# Side-chain replacements in a minibinder against an SseB C-terminal domain protein

The target is an SseB protein C-terminal domain-containing protein from Pseudomonadaceae, and the sequence used may represent one domain of it. The binding site spans strands, loops and parts of helices, combining nonpolar side chains with backbone groups available for hydrogen bonding.

Target sequence: MSSTIHSTHYADSPDLALAALRHPTLEQALSSACAQLAVREAYLAALRDPAIGPQPRLLLAISGADVRGQRRLAALVAELLPDEVELDLIELADDNLSRAVRERCQAFYCA

Starting minibinder, 93 residues: HLKLFAAYTKFTDVNGNTYTGMFFEPYNEDDDDDEYNDELSGAAFKDDGSSEYVILYVPAYSIKIDKNTIEADAKLYDEDGNFMDELTFTLTR

A model of the two together, with the target as the first chain:
């Protein structure tokens, strides 16, 4: 069974915490999919949202792909992840979370 | 085909701070050598409600998996990449 994947809009919350997550093997696999789906940039991070729970969640933040491409990327990623891992996918936008991602993480993929 | 396992971890540093984090390890069920025995990374958030976190560096060769138990060594680095600590942890899946 593939991991649950969420397309999530996060509110500006002072309790959200974001950490750079570096995983060369996962990043390389994701980069291949990003190239196929016209993603412009992609970031991988750990996100802690106390409103959801104490365990960190895996965050994939992207720009460039349309909704269909985003769904295909999420489906491909779900095949790689363990069943117990929940993936949050967001489209980078002009909001605080997206700025934090670009400031605190390094893109693993840039077109 | 590449498979990944998630490892969620809780640990305590030398100063008594506790953290909750994650790292991923590659796994190839048909391969009994150390094909993915390279550098692995993760992150752990301090359990004090702050947004403070550390970067986990888990050498793949240190990871021991036995049924539902994972043991591993980790080097901890602050957000700026400065070395903080080393520790061994045990996880139950």
């Amino acid at each position: 069974m593939s991991s649950t994947i969420h397309s999530t809009h996060y509110a500006d919350s002072p309790d959200l915490a974001l950490a750079a997550l570096r995983h060369p093997t996962l990043e390389q696999a994701l980069s291949s999919a990003c190239a196929q789906l016209a993603v412009r940039e992609a970031y991988l991070a750990a996100l802690r949202d106390p409103a959801i729970g104490p365990q960190p969640r895996l965050l994939l933040a992207i720009s460039g792909a349309d909704v269909r491409g985003q769904r295909r990327l999420a489906a491909l990623v779900a095949e790689l992840l363990p069943d117990e891992v929940e993936l949050d996918l967001i489209e980078l936008a002009d909001d605080n979370l997206s700025r934090a991602v670009r400031e605190r993480c390094q893109a693993f993929y840039c077109a | 085909h590449l498979k990944l396992f998630a490892a969620y971890t809780k640990f305590t540093d030398v100063n008594g701070n506790t953290y909750t984090g994650m790292f991923f390890e590659p796994y190839n069920e048909d391969d009994d050598d150390d094909e993915y025995n390279d550098e692995l990374s993760g992150a752990a958030f301090k359990d004090d409600g702050s947004s403070e976190y550390v970067i986990l560096y888990v050498p793949a060769y240190s990871i021991k998996i036995d049924k539902n138990t994972i043991e591993a060594d980790a080097k901890l680095y602050d957000e700026d990449g400065n070395f903080m600590d080393e520790l061994t942890f045990t996880l139950t899946r």

All structures and effects on binding described here are computed, and none is measured.

In the starting model, binder Phe24 rests against target Leu21, His23, Leu58 and Val85. Binder Phe45 covers a second patch that includes target Ala17, Ala19, Ala46, Arg48 and Pro56. Each design makes replacements in the current lead, the best binder so far, and is compared with it.

## 1. Phe24→Asp + Leu40→Glu + Ser50→Ala

Phe24→Asp + Leu40→Glu + Ser50→Ala is expected to reduce affinity sharply. The complex cannot be modelled reliably, so the new contacts are unknown. Putting a charge where Phe24, on the binder's second strand, meets a largely nonpolar patch is a plausible cause, but the other replacements may contribute.

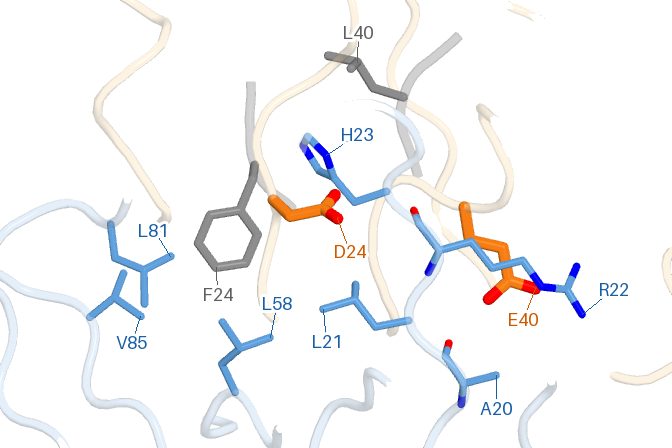
Phe24→Asp + Leu40→Glu overlaid on the earlier pose near target His23, Leu58 and Val85, with old side chains gray, new ones orange and target residues blue. Here and below, any dashes link polar atoms that lie close in one sampled model; the description keeps to bonds found in a majority of the models.

## 2. Met84→Leu

Met84→Leu is expected to leave affinity essentially unchanged. Neither side chain at this sixth-strand position keeps contact with the target, which fits the neutral result. The starting binder remains the current lead.

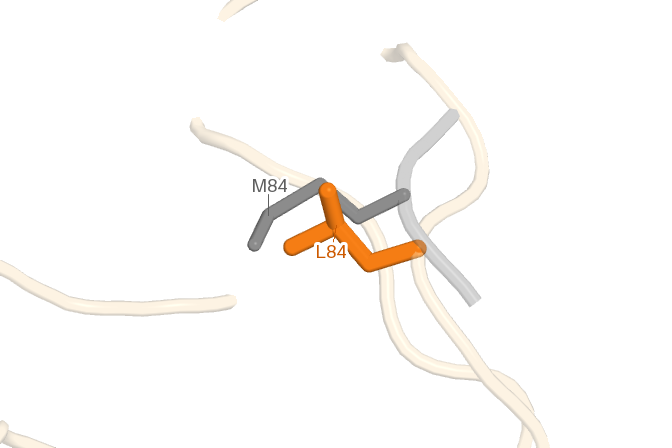
Met84→Leu, with no target residue near enough to draw.

## 3. Tyr8→Thr + Ala43→Pro + Phe45→Trp

Reduced affinity is expected from Tyr8→Thr + Ala43→Pro + Phe45→Trp. No dependable pose emerges, so any explanation is tentative. Tryptophan may be too bulky for the patch under binder Phe45, and threonine may be too short to reach target Gln55 as Tyr8 does.

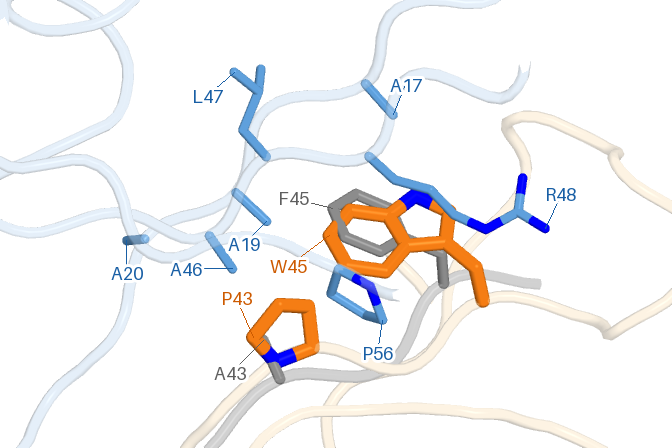
Phe45→Trp + Ala43→Pro beside target Ala17, Ala19, Ala46 and Arg48.

## 4. Ser51→Asn + Ser62→Met + Met84→Leu

Ser51→Asn + Ser62→Met + Met84→Leu is expected to enhance affinity greatly, and the design becomes the current lead. Loop residue Ser51 lies against target Ala17, whereas Asn51 only grazes that area. Binder positions 62 and 84 make no lasting contact.

Elsewhere, binder Lys3 and Tyr8 gain hydrogen bonds to the target backbone at Leu81 and Pro56, respectively. This suggests a subtly better fit, although the replaced residues' own contacts do not explain it.

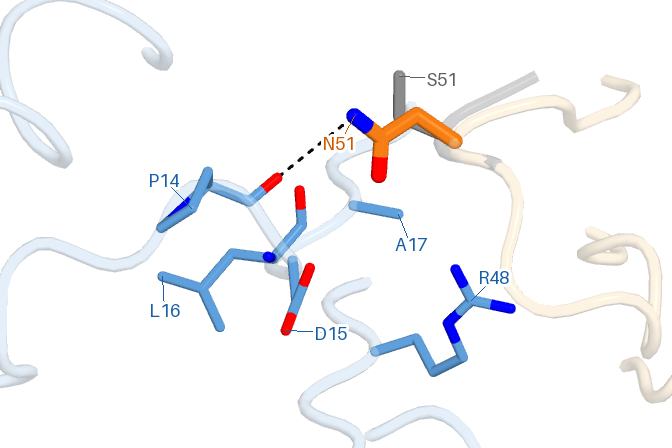
Ser51→Asn near target Asp15, Leu16, Ala17 and Arg48.

## 5. Asn51→His + Tyr57→Gln

A large reduction in affinity is expected with Asn51→His + Tyr57→Gln. His51 touches target Ala17 and hydrogen-bonds to the backbone of target Pro14, but on the fourth strand Gln57 gives up the tyrosine's packing against target Pro24. The hydrogen bonds just gained by binder Lys3 and Tyr8 also disappear. These losses probably outweigh the histidine's new contacts.

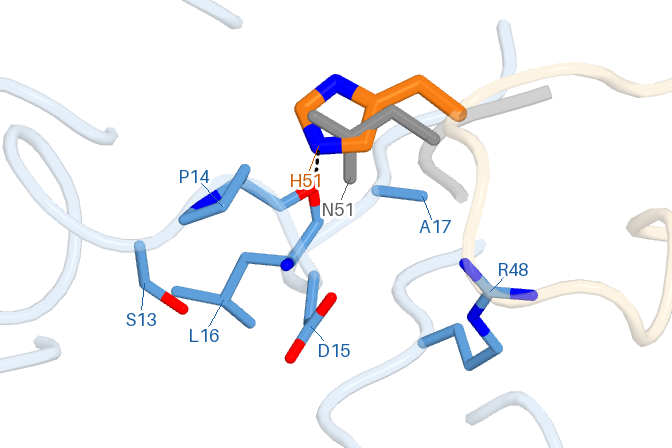
Asn51→His beside target Pro14, Asp15 and Ala17.

## 6. Phe45→Tyr + Ser50→Thr

Phe45→Tyr + Ser50→Thr is expected to reduce affinity substantially. On the third strand, Tyr45 hydrogen-bonds to the backbone of target Ala17 and Ala46 but loses contact with target Leu18 and Leu47. Thr50 keeps the serine's backbone hydrogen bond to target Arg48. Burying a hydroxyl means stripping away its water, a cost the new bonds may not repay, though the tyrosine is not tested alone.

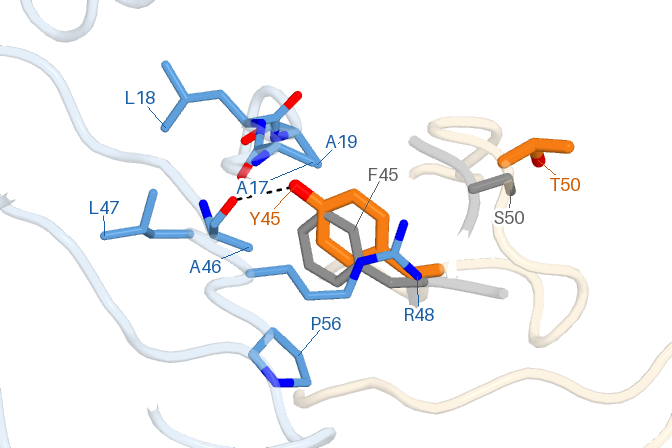
Phe45→Tyr + Ser50→Thr with target Ala17, Leu18, Ala46, Leu47 and Arg48.

## 7. Tyr8→Thr + Tyr53→Phe

With Tyr8→Thr + Tyr53→Phe, affinity is expected to fall. Tyr8, on the first strand, contacts target Gln55, Pro56, Glu84 and Val85 and hydrogen-bonds to the Pro56 backbone. Threonine hardly reaches this surface. Phe53 preserves packing against target Ala19, making position 8 the likelier source of the loss.

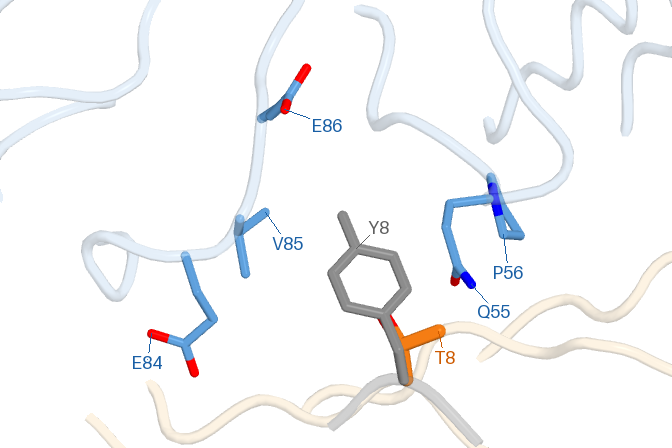
Tyr8→Thr facing target Gln55, Pro56, Glu84 and Val85.

## 8. Ala43→Pro + Pro59→Tyr

Ala43→Pro + Pro59→Tyr is expected to enhance affinity, and both replacements enter the current lead. On the third strand, Pro43 settles against target Ala19, which alanine only brushes. Neither residue at binder position 59 has a stable contact.

Binder Phe24 also makes a backbone hydrogen bond to target His23, and binder Arg93 bonds to the backbone of target Leu80. Proline's compact ring may fill a small gap, although its effect cannot be separated from that of Tyr59. Its presence in design 3 evidently does not rule it out in other combinations.

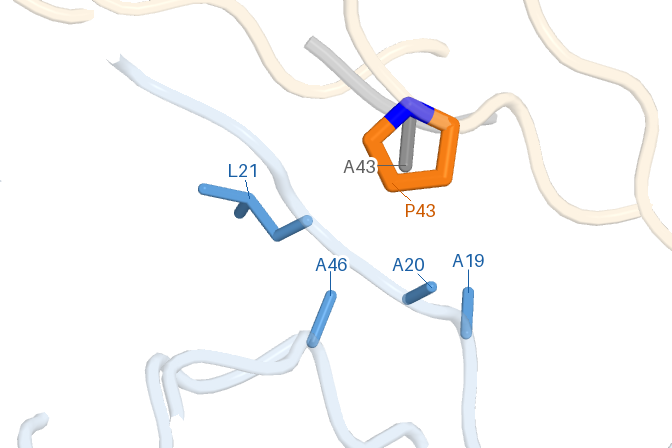
Ala43→Pro next to target Ala19, Leu21 and Ala46.

## 9. Pro43→Gln + Glu52→Asp + Arg93→Met

Much lower affinity is expected for Pro43→Gln + Glu52→Asp + Arg93→Met. Gln43 reaches target Leu21 and Ala46 as well as Ala19, but brings a polar amide to nonpolar surroundings. At the binder's C-terminus, Met93 loses the hydrogen bond to target Leu80 and most contact with target Pro82. Either change could be costly, while binder position 52 has no steady contact before or after.

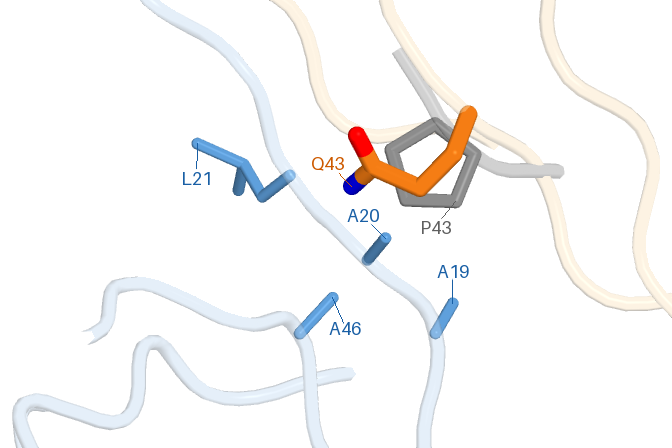
Pro43→Gln among target Ala19, Leu21 and Ala46.

## 10. Tyr8→His + Gly49→Phe

Tyr8→His + Gly49→Phe is expected to reduce affinity. His8 hydrogen-bonds to target Gln55 but loses the bond to target Pro56 and the packing against target Glu84 and Val85. Phe49 adds packing against target Pro50, Gly53 and Pro54. The smaller ring at position 8, or the loss of a flexible loop glycine, may outweigh that addition.

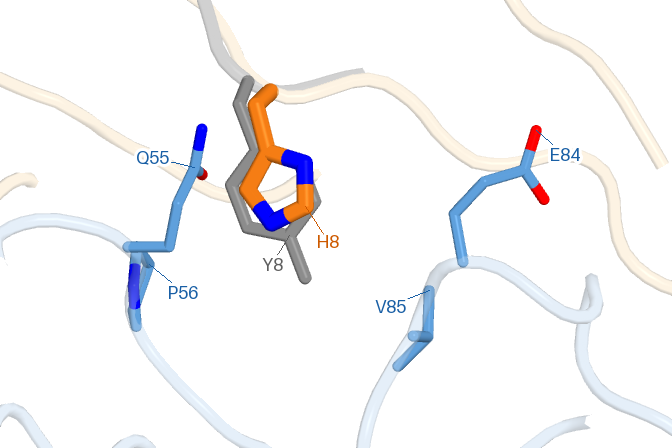
Tyr8→His near target Gln55, Pro56, Glu84 and Val85.

## 11. Tyr8→Trp + Asn82→Trp

The expected effect of Tyr8→Trp + Asn82→Trp is reduced affinity. Trp8 retains the tyrosine's contacts, including its hydrogen bond. In a binder loop, Trp82 gains packing against target Met1 and a hydrogen bond to the backbone of target Ser2. The contacts do not account for the decline.

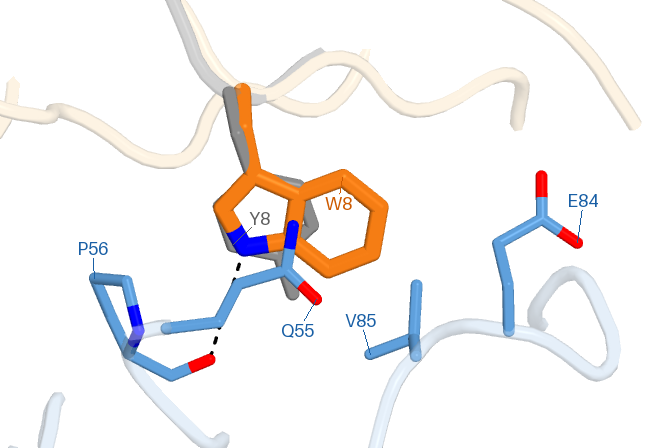
Tyr8→Trp alongside target Gln55, Pro56, Glu84 and Val85.

## 12. Ser50→Gln + Asn82→Ile

Ser50→Gln + Asn82→Ile is expected to lower affinity. Gln50 maintains the backbone hydrogen bond to target Arg48, and Ile82, like the asparagine, holds no steady contact. The interface offers no clear cause, though small polar residues may better suit the shapes of these binder loops.

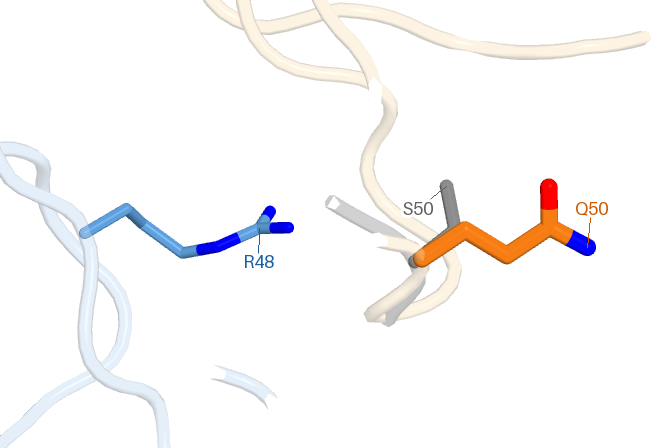
Ser50→Gln beside target Arg48.

## 13. Phe5→Ile + Lys46→Ser + Asn51→Arg

Affinity is expected to drop steeply with Phe5→Ile + Lys46→Ser + Asn51→Arg. Binder positions 46 and 50 both lose their backbone hydrogen bonds to target Arg48, and Arg51 loses the asparagine's contact with target Ala17. Binder position 5 stays at the margin, near target Pro82. The lost backbone bonds suggest that the end of the third strand and its adjoining loop shift relative to the target.

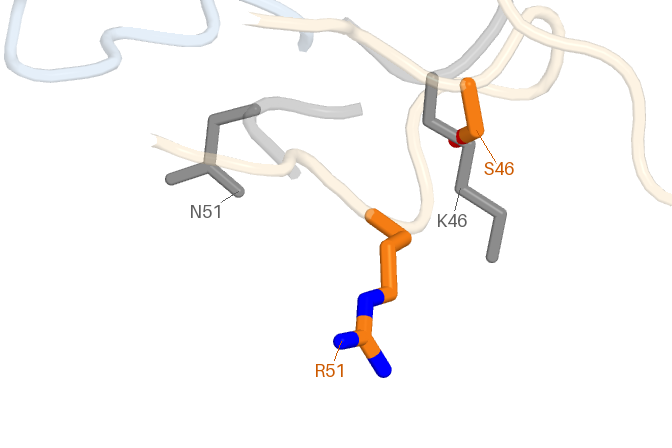
Asn51→Arg + Lys46→Ser, with the old binder overlaid on the new pose and no target residue near enough to draw.

## 14. Lys3→Arg

No appreciable change in affinity is expected from Lys3→Arg. Both positively charged side chains merely skim target Glu79 and Leu80 from the first strand. Design 8 remains the current lead.

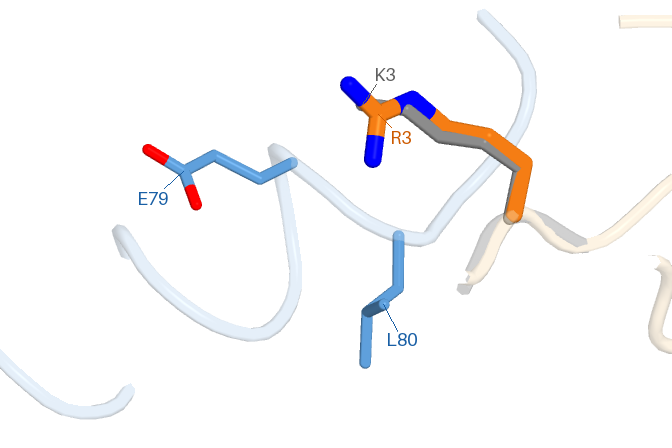
Lys3→Arg near target Glu79 and Leu80.

## 15. Asn51→Asp

Asn51→Asp is expected to enhance affinity and is carried into the current lead. Asp51 keeps contact with target Ala17, adds packing against target Ser7 and Asp15, and hydrogen-bonds to target Ser7 and the backbone of target Thr8 and His9. Binder Tyr53 also gains a hydrogen bond to target Arg104.

Here a single replacement earns the credit. Aspartate is about the size of asparagine, but both of its side-chain oxygens accept hydrogen bonds, which probably suits the donors along the target's N-terminal segment.

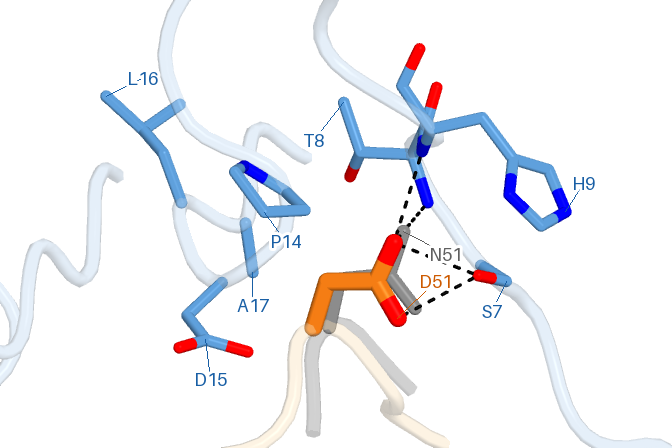
Asn51→Asp with target Ser7, Thr8, His9, Asp15 and Ala17.

## 16. Phe24→Tyr + Glu79→Leu

Phe24→Tyr + Glu79→Leu is expected to reduce affinity greatly. Tyr24 stays against target His23 and Val85 but loses target Leu58 and Leu81, suggesting that its hydroxyl fits poorly among the leucines. In a binder loop, Leu79 gives up the glutamate's packing against target Thr4 and His6 and its hydrogen bond to the latter. Both changes may contribute.

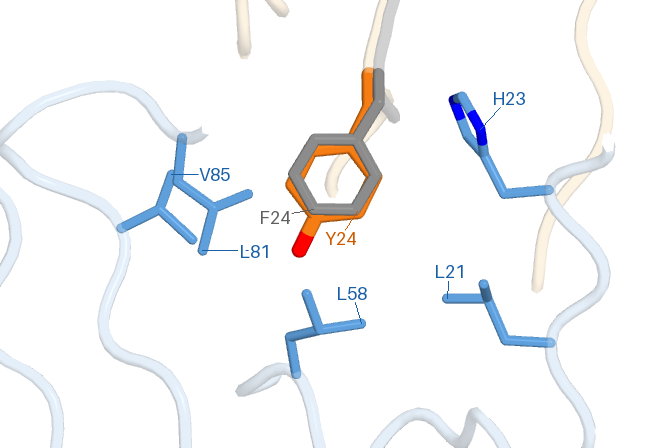
Phe24→Tyr amid target His23, Leu58, Leu81 and Val85.

## 17. Tyr53→Leu + Arg93→Met

A large loss of affinity is expected from Tyr53→Leu + Arg93→Met. On the fourth strand, Tyr53 pairs backbone to backbone with target His6, lies against target His6 and Ala19, and hydrogen-bonds to target Arg104. Leucine retains only the Ala19 contact, and binder Asp51 loses its bond to target Ser7. Met93 again forfeits the bond to target Leu80, so two separate parts of the interface appear to loosen.

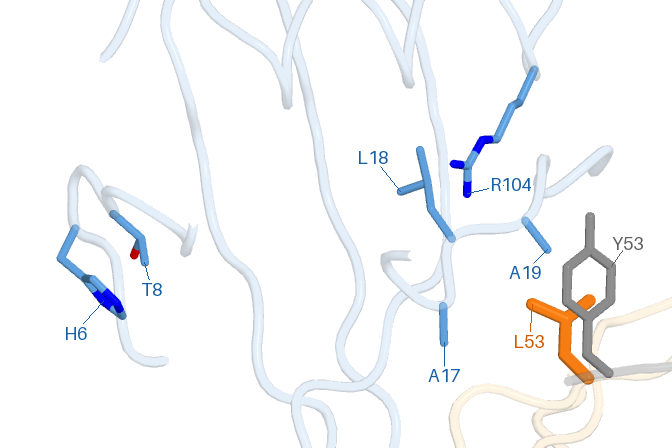
Tyr53→Leu near target His6, Ala19 and Arg104.

## 18. Tyr8→Leu + Lys46→Thr + Tyr53→Glu

Tyr8→Leu + Lys46→Thr + Tyr53→Glu is expected to reduce affinity severely. Glu53 forms a salt bridge with target Arg104 but loses target His6, and binder Asp51 separates from target Ser7. Leu8 makes only glancing contacts, while Thr46 preserves the backbone bond to target Arg48. The new charge pair apparently cannot make up for two lost aromatic rings.

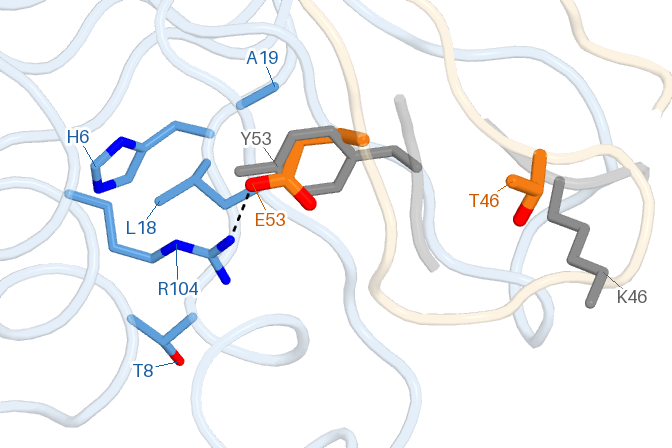
Tyr53→Glu + Lys46→Thr, shown with target His6, Ala19 and Arg104.

## The final binder and the target's preferences

Design 15 is the best overall, with predicted affinity far above that of the starting binder. It carries Ala43→Pro + Ser51→Asp + Pro59→Tyr + Ser62→Met + Met84→Leu.

Final sequence: HLKLFAAYTKFTDVNGNTYTGMFFEPYNEDDDDDEYNDELSGPAFKDDGSDEYVILYVYAYMIKIDKNTIEADAKLYDEDGNFLDELTFTLTR

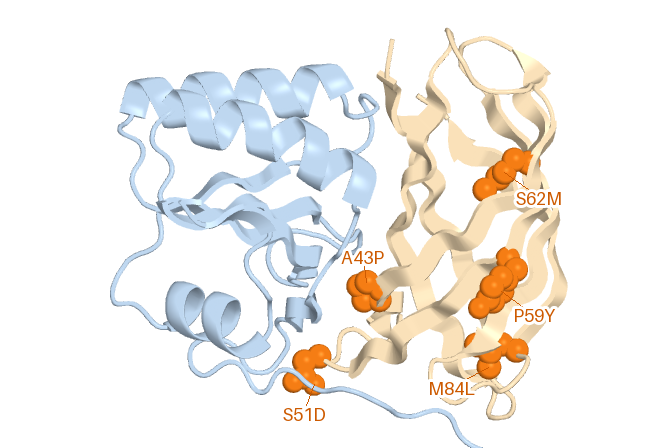
The final complex, with the target pale blue, the binder pale orange and side chains that differ from the start as orange spheres.

The predictions favor phenylalanine at binder positions 24 and 45, covering the nonpolar patches around target Leu58 and Ala46, with compact Pro43 against target Ala19. They favor tyrosine at binder positions 8 and 53, where a ring can both pack and hydrogen-bond. Polar binder residues complete the interface: Asp51 and Glu79 engage the target's N-terminal segment, Arg93 bonds to the backbone of target Leu80, and positions 46 and 50 make backbone bonds to target Arg48. Asp51 has the most direct support, since the other preferences rest on combined replacements. Binder positions 59, 62 and 84 have no evident interface role.

The predictions disfavor designs that add polar groups at binder positions 24, 43 or 45, replace either interface tyrosine, or disturb the loop spanning positions 49 to 51. An extra hydrogen bond, salt bridge or bulky ring does not by itself improve predicted affinity. The models favor additions that leave the existing aromatic packing and backbone hydrogen bonds largely intact.